Mutating an antibody Fv against a HicA family toxin

The target is a type II toxin-antitoxin HicA family toxin from Nitrososphaerota, or one domain of it: MSLRNHDWGDIVKVLTNHFGFRVDRQKGDHDMLIHDQSRRYTTVPRHNPVKERTLKTIHFQTALEPEEFLKFV

The starting Fv is: VH: EVQLLESGGGLVQPGGSLRLSCAASGFTISSSAMSWVRQAPGKGLEWVSAIFSYGDSTYYADSVKGRFTISRDNSKNTLYLQMNSLRAEDTAVYYCVKFLTRWRGRNLEERDSWGRGTTVTVSS VL: QSVLTQPPSVSEAPGQRVTIACSGSSSDIGRSSVSWYQQLPGKAPTLLIYYNNQRASGVSDRFSGSKSGTSASLAISGLQSEDEADYYCAAADNIRMRWVFGGGTKVTVL

A model of the two together, with the target as the first chain:
Amino acid sequence: MSLRNHDWGDIVKVLTNHFGFRVDRQKGDHDMLIHDQSRRYTTVPRHNPVKERTLKTIHFQTALEPEEFLKFV
Amino acid sequence: EVQLLESGGGLVQPGGSLRLSCAASGFTISSSAMSWVRQAPGKGLEWVSAIFSYGDSTYYADSVKGRFTISRDNSKNTLYLQMNSLRAEDTAVYYCVKFLTRWRGRNLEERDSWGRGTTVTVSS
Amino acid sequence: QSVLTQPPSVSEAPGQRVTIACSGSSSDIGRSSVSWYQQLPGKAPTLLIYYNNQRASGVSDRFSGSKSGTSASLAISGLQSEDEADYYCAAADNIRMRWVFGGGTKVTVL
Repeated sequence: MSLRNHDWGDIVKVLTNHFGFRVDRQKGDHDMLIHDQSRRYTTVPRHNPVKERTLKTIHFQTALEPEEFLKFV
Repeated sequence: EVQLLESGGGLVQPGGSLRLSCAASGFTISSSAMSWVRQAPGKGLEWVSAIFSYGDSTYYADSVKGRFTISRDNSKNTLYLQMNSLRAEDTAVYYCVKFLTRWRGRNLEERDSWGRGTTVTVSS
Repeated sequence: QSVLTQPPSVSEAPGQRVTIACSGSSSDIGRSSVSWYQQLPGKAPTLLIYYNNQRASGVSDRFSGSKSGTSASLAISGLQSEDEADYYCAAADNIRMRWVFGGGTKVTVL
């Protein structure tokens, strides 16, 4: 299971609505998200498709396993 | 109950190879981030490698990149570390580590489990 | 080759308080959370603190953690002989995509 079947907006919505991330700032064509409790940061590009290397980085930075993400789609 | 049992350590000459195994029970290895951490005699902890459930993404410390390969066999519920081109500085106890990061609502909770380790000695 | 810097040792009398500093950089402690591990002699490490200041299940409230900027601290109050161990800080490095440890601090109860 992976996030690559979902657009960047869905990734941001799930992170913000269900996992407590907030958009900290926008930088170029990317949203920078922070999880205040854990202080984890991630960067989500505002374009599709989200590249595989970027998805690997997002999973590393958020500690979000695909099955946790899929509960909310 | 989560249990991790490492094996495959031993004495090997520089330039040799070993494969470490970590047999897991009490959870499904494919659904967890797993890691190897080593500790040289009388020294501190050094992270070696990790494998994540997403796409079997793998990560390595610079000191082992290109020589070590982390992998898992889901049918055997076993994590592996293939170690090639071994050097004296690879001598250490190698721990298998399960990281459990669990979402409790909007907050993260962490637990981890460590095996008891397997010893690798690289010596002429 | 620890990425995070800790003092090699600290000591204090029973019942007293010790603190262990952990210094990192903007790519690790500055952008992620800090965990602390206890390693008793001859044993595997165990998790004490995660996410800077959250105690792991079963850990005494004598242990507390904090983080400020690129530095973190572990405090042990009411020091007891069973607290003699090596203590390691750890963090993710979000730039290099790796986990990093401190060099460890040996706590001695005098």

The site spans target helices around T16 to F19 and E52 to T62, strand residues H35 and R39 to Y41, and neighbouring loops. Antibody residues are marked heavy or light and numbered sequentially along each chain. Every structure and effect here is computed, and none is measured. Each mutant is made from, and compared with, the best design so far, the incumbent.

1. Is heavy G105Q/light M97H tolerated without loss of affinity? No, predicted affinity is lost. Heavy CDR3 gives up a flexible glycine, and light CDR3 trades a greasy methionine for a polar ring. Neither design can be placed reliably on the target, so contacts cannot tell us why.

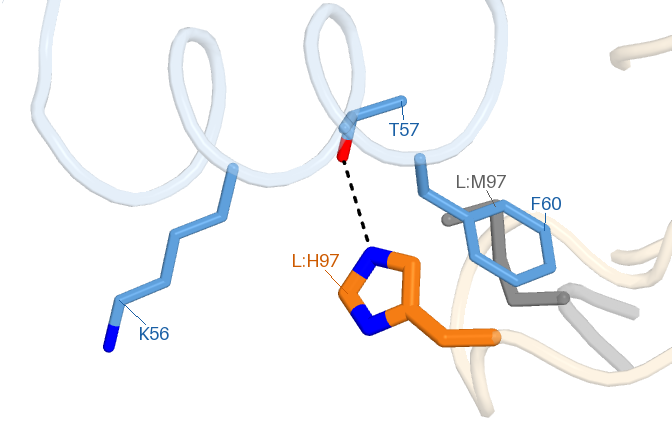
Light M97H with target K56, T57 and F60, showing the old side chain in gray, the new in orange and the target's residues in blue. Here and below, any dashes link polar atoms that lie close in one sampled model; some don't hold up in repeat predictions, and the text doesn't count them.

2. What is the expected effect of light Y51F/N94L on binding? Essentially none. Light CDR2 loses a hydroxyl but keeps its ring, while light CDR3 swaps an amide for a hydrocarbon. The binding geometry stays uncertain, and we keep the starting design.

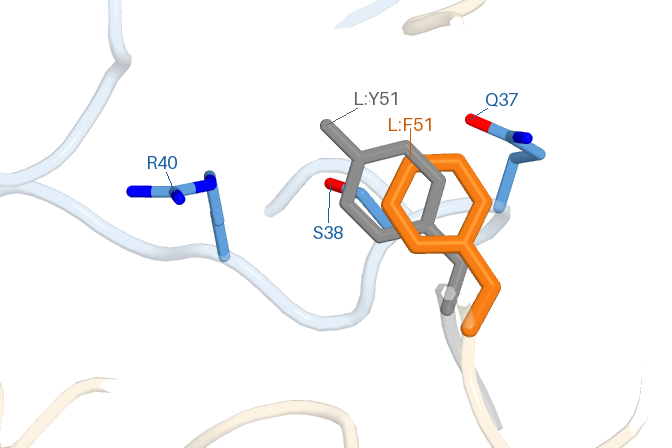
Light Y51F with target Q37, S38 and R40.

3. Which is predicted to bind more tightly, heavy Y59I or the incumbent? The incumbent. A branched aliphatic side chain may substitute poorly for a flat ring in heavy CDR2, though neither model offers dependable contacts to confirm it.

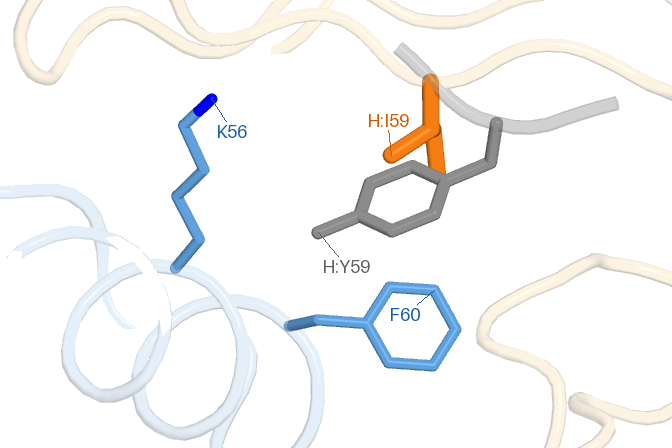
Heavy Y59I with target K56 and F60.

4. If we make heavy F52K/Y59Q, do we lose affinity? Yes, predicted affinity falls. Two heavy CDR2 rings give way to flexible, hydrophilic side chains. Lost aromatic surface would fit both this result and heavy Y59I, but the geometry is unresolved and we cannot separate the mutations.

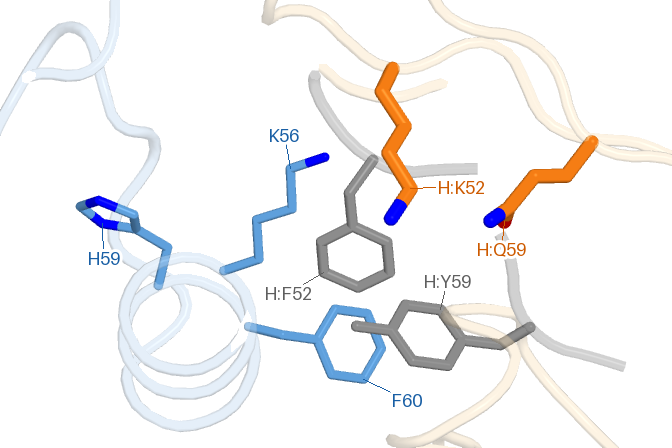
Heavy F52K/Y59Q with target K56, H59 and F60.

5. Is heavy N107Q tolerated? Yes, with predicted affinity about unchanged. The mutant can be placed on the toxin, its longer amide resting against target Q37. That brings no clear advantage, so the starting design stays.

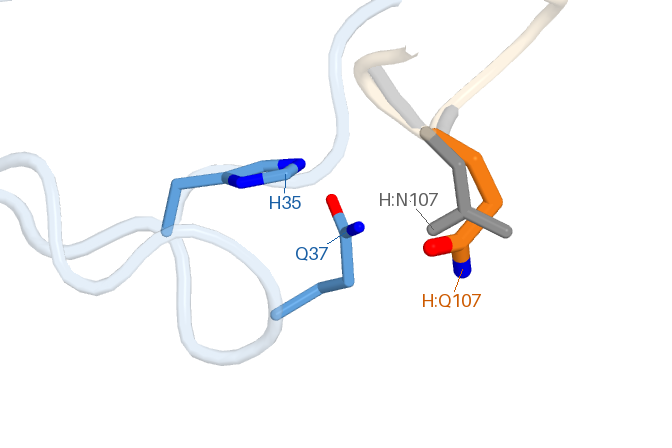
Heavy N107Q with target H35 and Q37.

6. What should we expect of light Y51Q? It is expected to enhance binding, and becomes the incumbent. Where the starting design has no settled orientation, this mutant has one, with its light CDR2 glutamine just grazing target Q37. So faint a contact hardly explains the gain. Perhaps removing the bulky ring helps, which would fit the neutral result of the pair containing light Y51F.

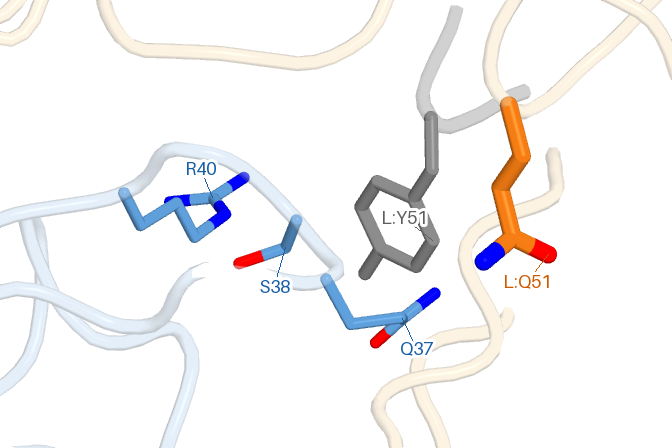
Light Y51Q with target Q37, S38 and R40.

7. Compare heavy S32T/light R31V with the incumbent: which binds more tightly? Neither, by prediction, so the incumbent stays. Both mutations lie in CDR1 loops, and heavy 32 makes no lasting contact either way. Light R31 lies against target Y41, whereas valine only brushes target R39 and Y41. A new hydrogen bond from light Q51 to target Q37 may compensate.

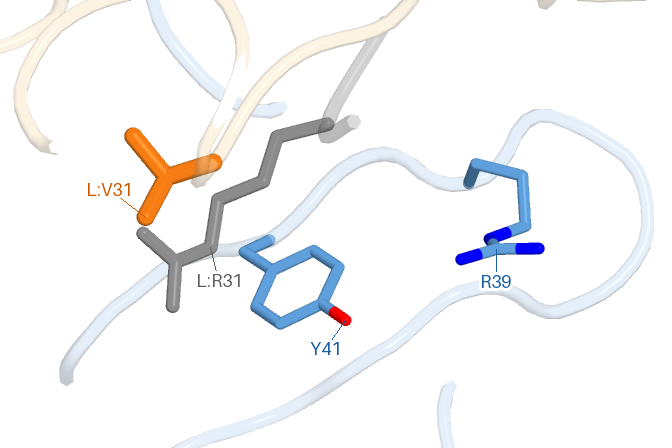
Light R31V with target R39 and Y41.

8. Does light S32N cost us affinity? Yes, computed affinity drops. This CDR1 serine skims target S38 and R39, and with asparagine the complex becomes uncertain. There may be too little room for a larger side chain.

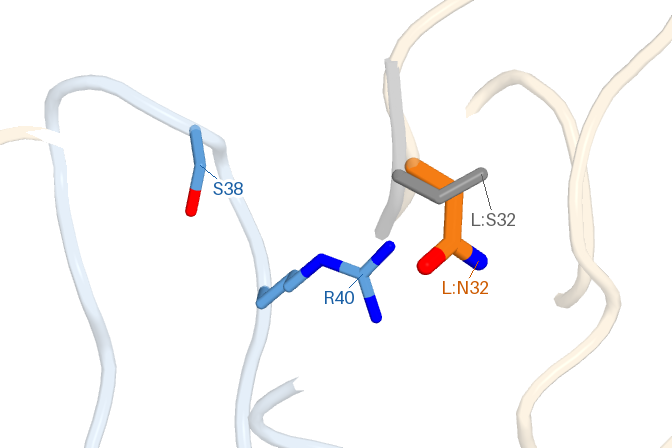
Light S32N with target S38 and R40.

9. Can the Fv tolerate light W99D? No, it loses predicted affinity and its defined placement. The CDR3 tryptophan has no persistent target contact, so direct contacts do not explain this. It may support the loops where heavy and light chains meet, a job ill suited to a small, charged aspartate.

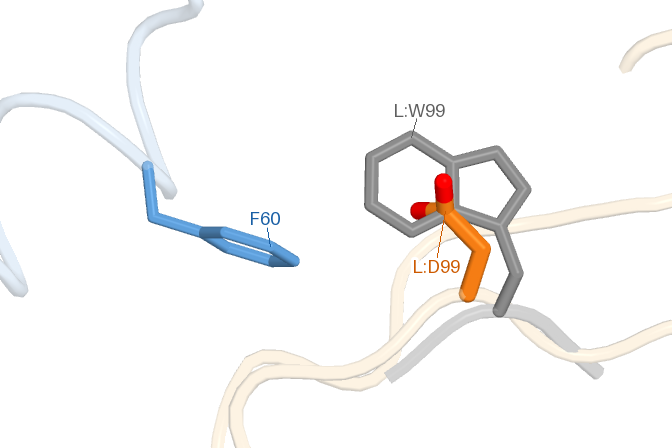
Light W99D with target F60.

10. What is the expected effect of heavy N107P? It is expected to diminish binding greatly. The asparagine leans on target Q37, and its neighbours, heavy R106 and L108, use their backbones to hydrogen bond with target H35 and Q37. The mutant has no trustworthy binding geometry, plausibly because proline's ring forces this stretch out of shape.

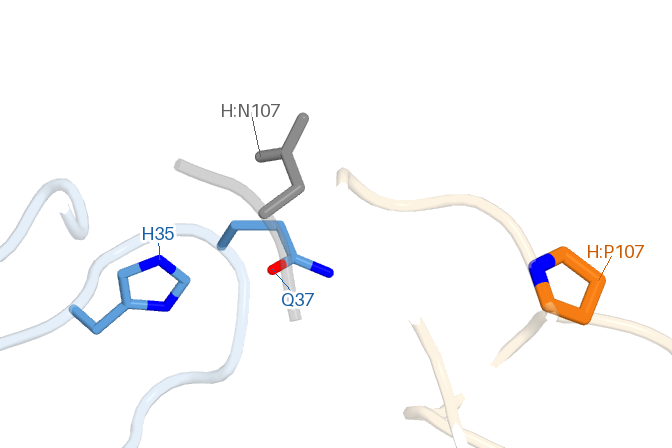
Heavy N107P, laid onto the incumbent's pose, with target H35 and Q37.

11. Which binds more tightly, heavy T101S/E110P or the incumbent? The incumbent is predicted to. In heavy CDR3, T101 grazes target A63, and serine grazes target A63 and E68. Heavy E110 forms a salt bridge with target R40, which proline cannot. Heavy N107 and L108 also lose contacts with target Q37 and S38, while light S33 and Q51 gain some there. The lost charge pair and an altered backbone are likely culprits, though neither mutation is tested alone.

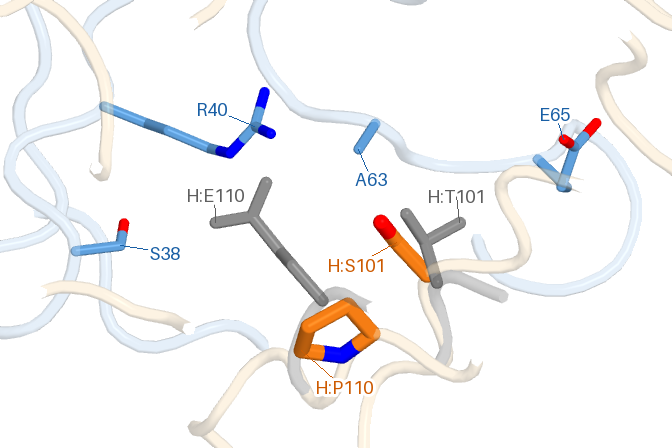
Heavy T101S/E110P with target S38, R40, A63 and E65.

12. If we make heavy L108Q/light M97S, do we lose affinity? Yes, predicted affinity falls steeply. Besides its backbone bond, heavy L108 nestles against target S38, R40 and A63, while light M97 covers T57 and F60 on a target helix. With both made polar, the Fv finds no reliable position. We can infer that at least one patch needs a nonpolar partner.

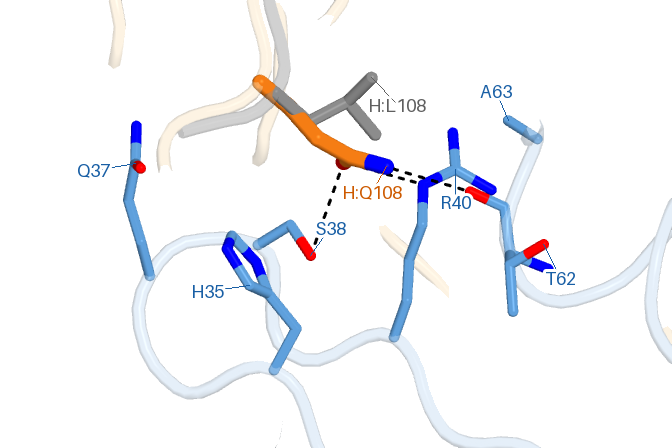
Heavy L108Q with target H35, Q37, S38, R40, T62 and A63.

13. Is heavy R106K/L108F tolerated? No, modelled affinity declines and the placement becomes doubtful. Heavy R106 hydrogen bonds to the backbone of target T16 and N17 and lies over target F19 and G20. Lysine keeps the charge but lacks arginine's flat array of donors, and phenylalanine may be too bulky for the leucine's place. Either could be responsible.

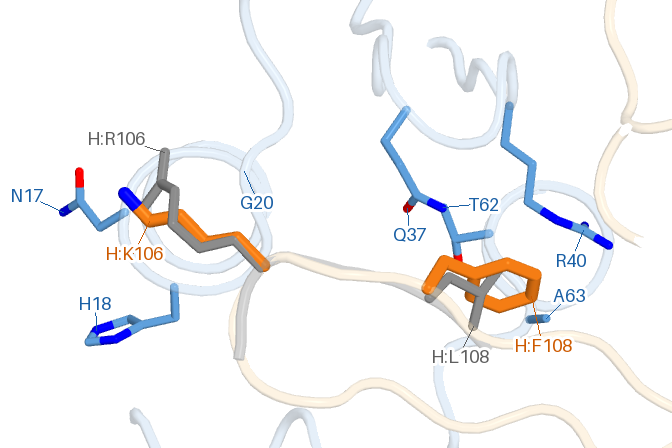
Heavy R106K/L108F with target N17, H18, G20, Q37, R40, T62 and A63.

14. What should light Q51Y/Q54K do to binding? It is expected to weaken it. Light Q51 only brushes target Q37, and light Q54, also in CDR2, makes no stable contact, yet the mutant's orientation is unresolved. This fits the earlier preference for glutamine over tyrosine at light 51, although the lysine may contribute.

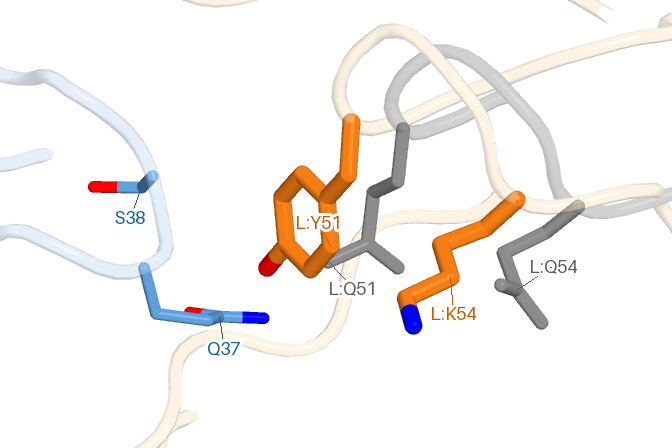
Light Q51Y/Q54K with target Q37 and S38.

15. Set heavy N107G beside the incumbent: which binds more tightly? Prediction favors the incumbent. Packing against target Q37 gives way to a glancing touch on target H35. Heavy L108 loses its hold on target Q37 and S38, and heavy W103 its hydrogen bond to the backbone of target A63. New contacts from heavy T101 and light R31 and Q51 apparently fail to compensate. Glycine may leave the loop too loose.

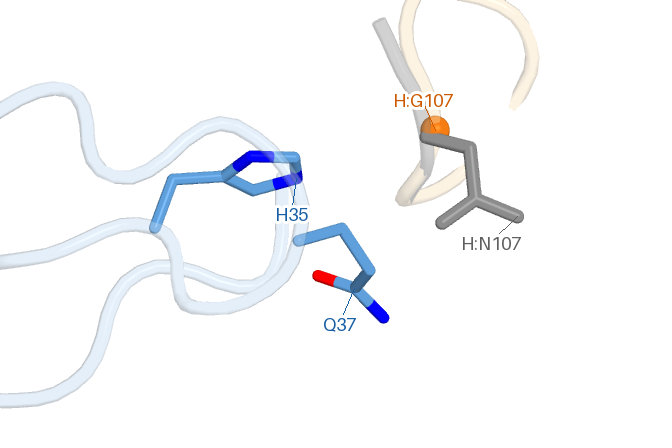
Heavy N107G with target H35 and Q37.

16. Do we lose affinity with heavy A33V? No, predicted affinity is kept, though without a gain the incumbent stays. Both side chains at this CDR1 position just reach target E65. Heavy Y54 loses its packing with target H59, and heavy R106 with target F19, at no evident cost.

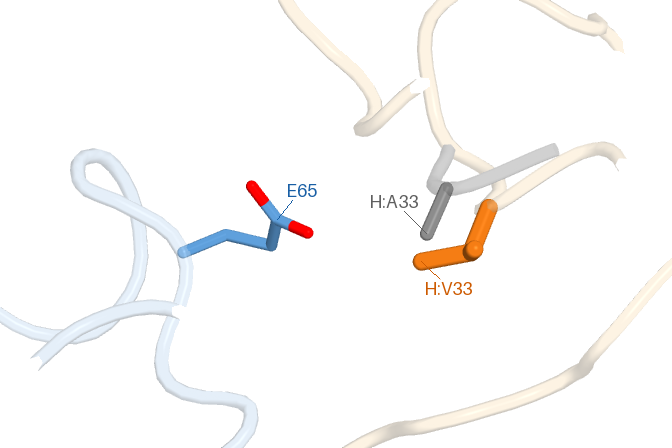
Heavy A33V with target E65.

17. Is light A92K/M97L tolerated? Yes, and predicted affinity even improves greatly, making this the incumbent. In light CDR3, leucine covers target T57 and F60 as methionine does, perhaps with less flexibility to surrender. Light A92 has no regular contact, whereas lysine sits near target R40, a pairing of like charges that should repel. Elsewhere, heavy S53 gains a hydrogen bond to target H59 and heavy T101 settles against target A63, while light N94 loses packing with target Q61. The Fv may seat itself better overall, but the contacts explain the gain only partly, and neither mutation can claim it alone.

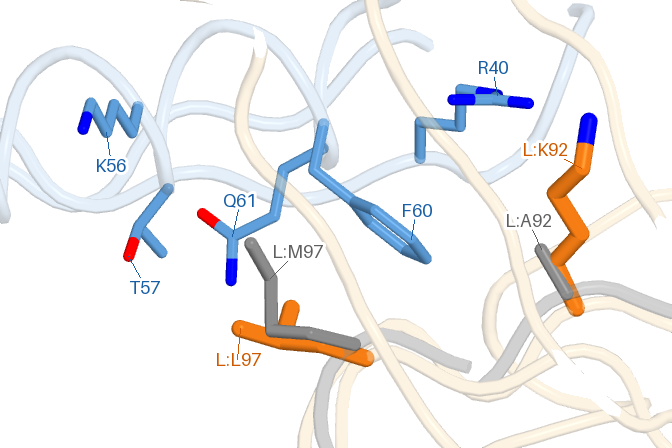
Light A92K/M97L with target R40, K56, T57, F60 and Q61.

The best design carries light Y51Q/A92K/M97L and is predicted to bind far better than the start, with a confidently modelled interface: VH: EVQLLESGGGLVQPGGSLRLSCAASGFTISSSAMSWVRQAPGKGLEWVSAIFSYGDSTYYADSVKGRFTISRDNSKNTLYLQMNSLRAEDTAVYYCVKFLTRWRGRNLEERDSWGRGTTVTVSS VL: QSVLTQPPSVSEAPGQRVTIACSGSSSDIGRSSVSWYQQLPGKAPTLLIYQNNQRASGVSDRFSGSKSGTSASLAISGLQSEDEADYYCAAKDNIRLRWVFGGGTKVTVL

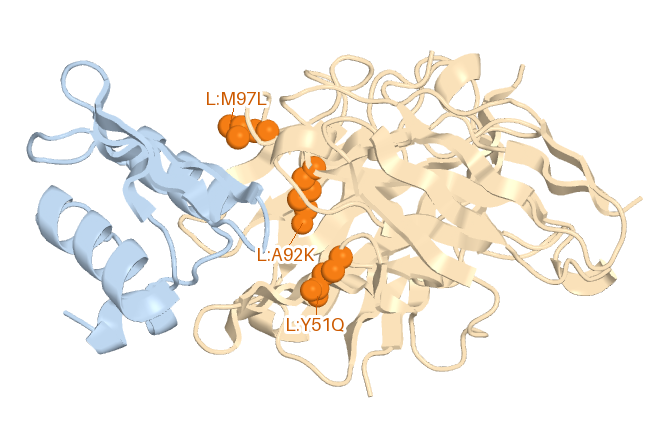
The whole final complex, with the target pale blue, the binder pale orange and side chains that differ from the start as orange spheres.

So what does this target want? The predictions favor nonpolar cover for its helix: heavy F52 on target H59 and F60, heavy Y59 on target F60, and light L97 on target T57 and F60. Two aromatics, never mutated here, combine broad packing with hydrogen bonds: heavy Y54 between the target's N terminus and that helix, and heavy W103 among target F19, F21, H35 and L64.

In heavy CDR3 they favor arginine at 106 for the backbone of target T16 and N17, an amide at 107 against target Q37, leucine at 108, and glutamate at 110 opposite target R40. In the light chain they favor glutamine at 51, a small serine at 32, tryptophan at 99, and K92 together with L97. They disfavor proline or glycine at heavy 107 and isoleucine at heavy 59. On evidence from paired mutations only, they also argue against making the nonpolar contacts polar or giving up the salt bridge.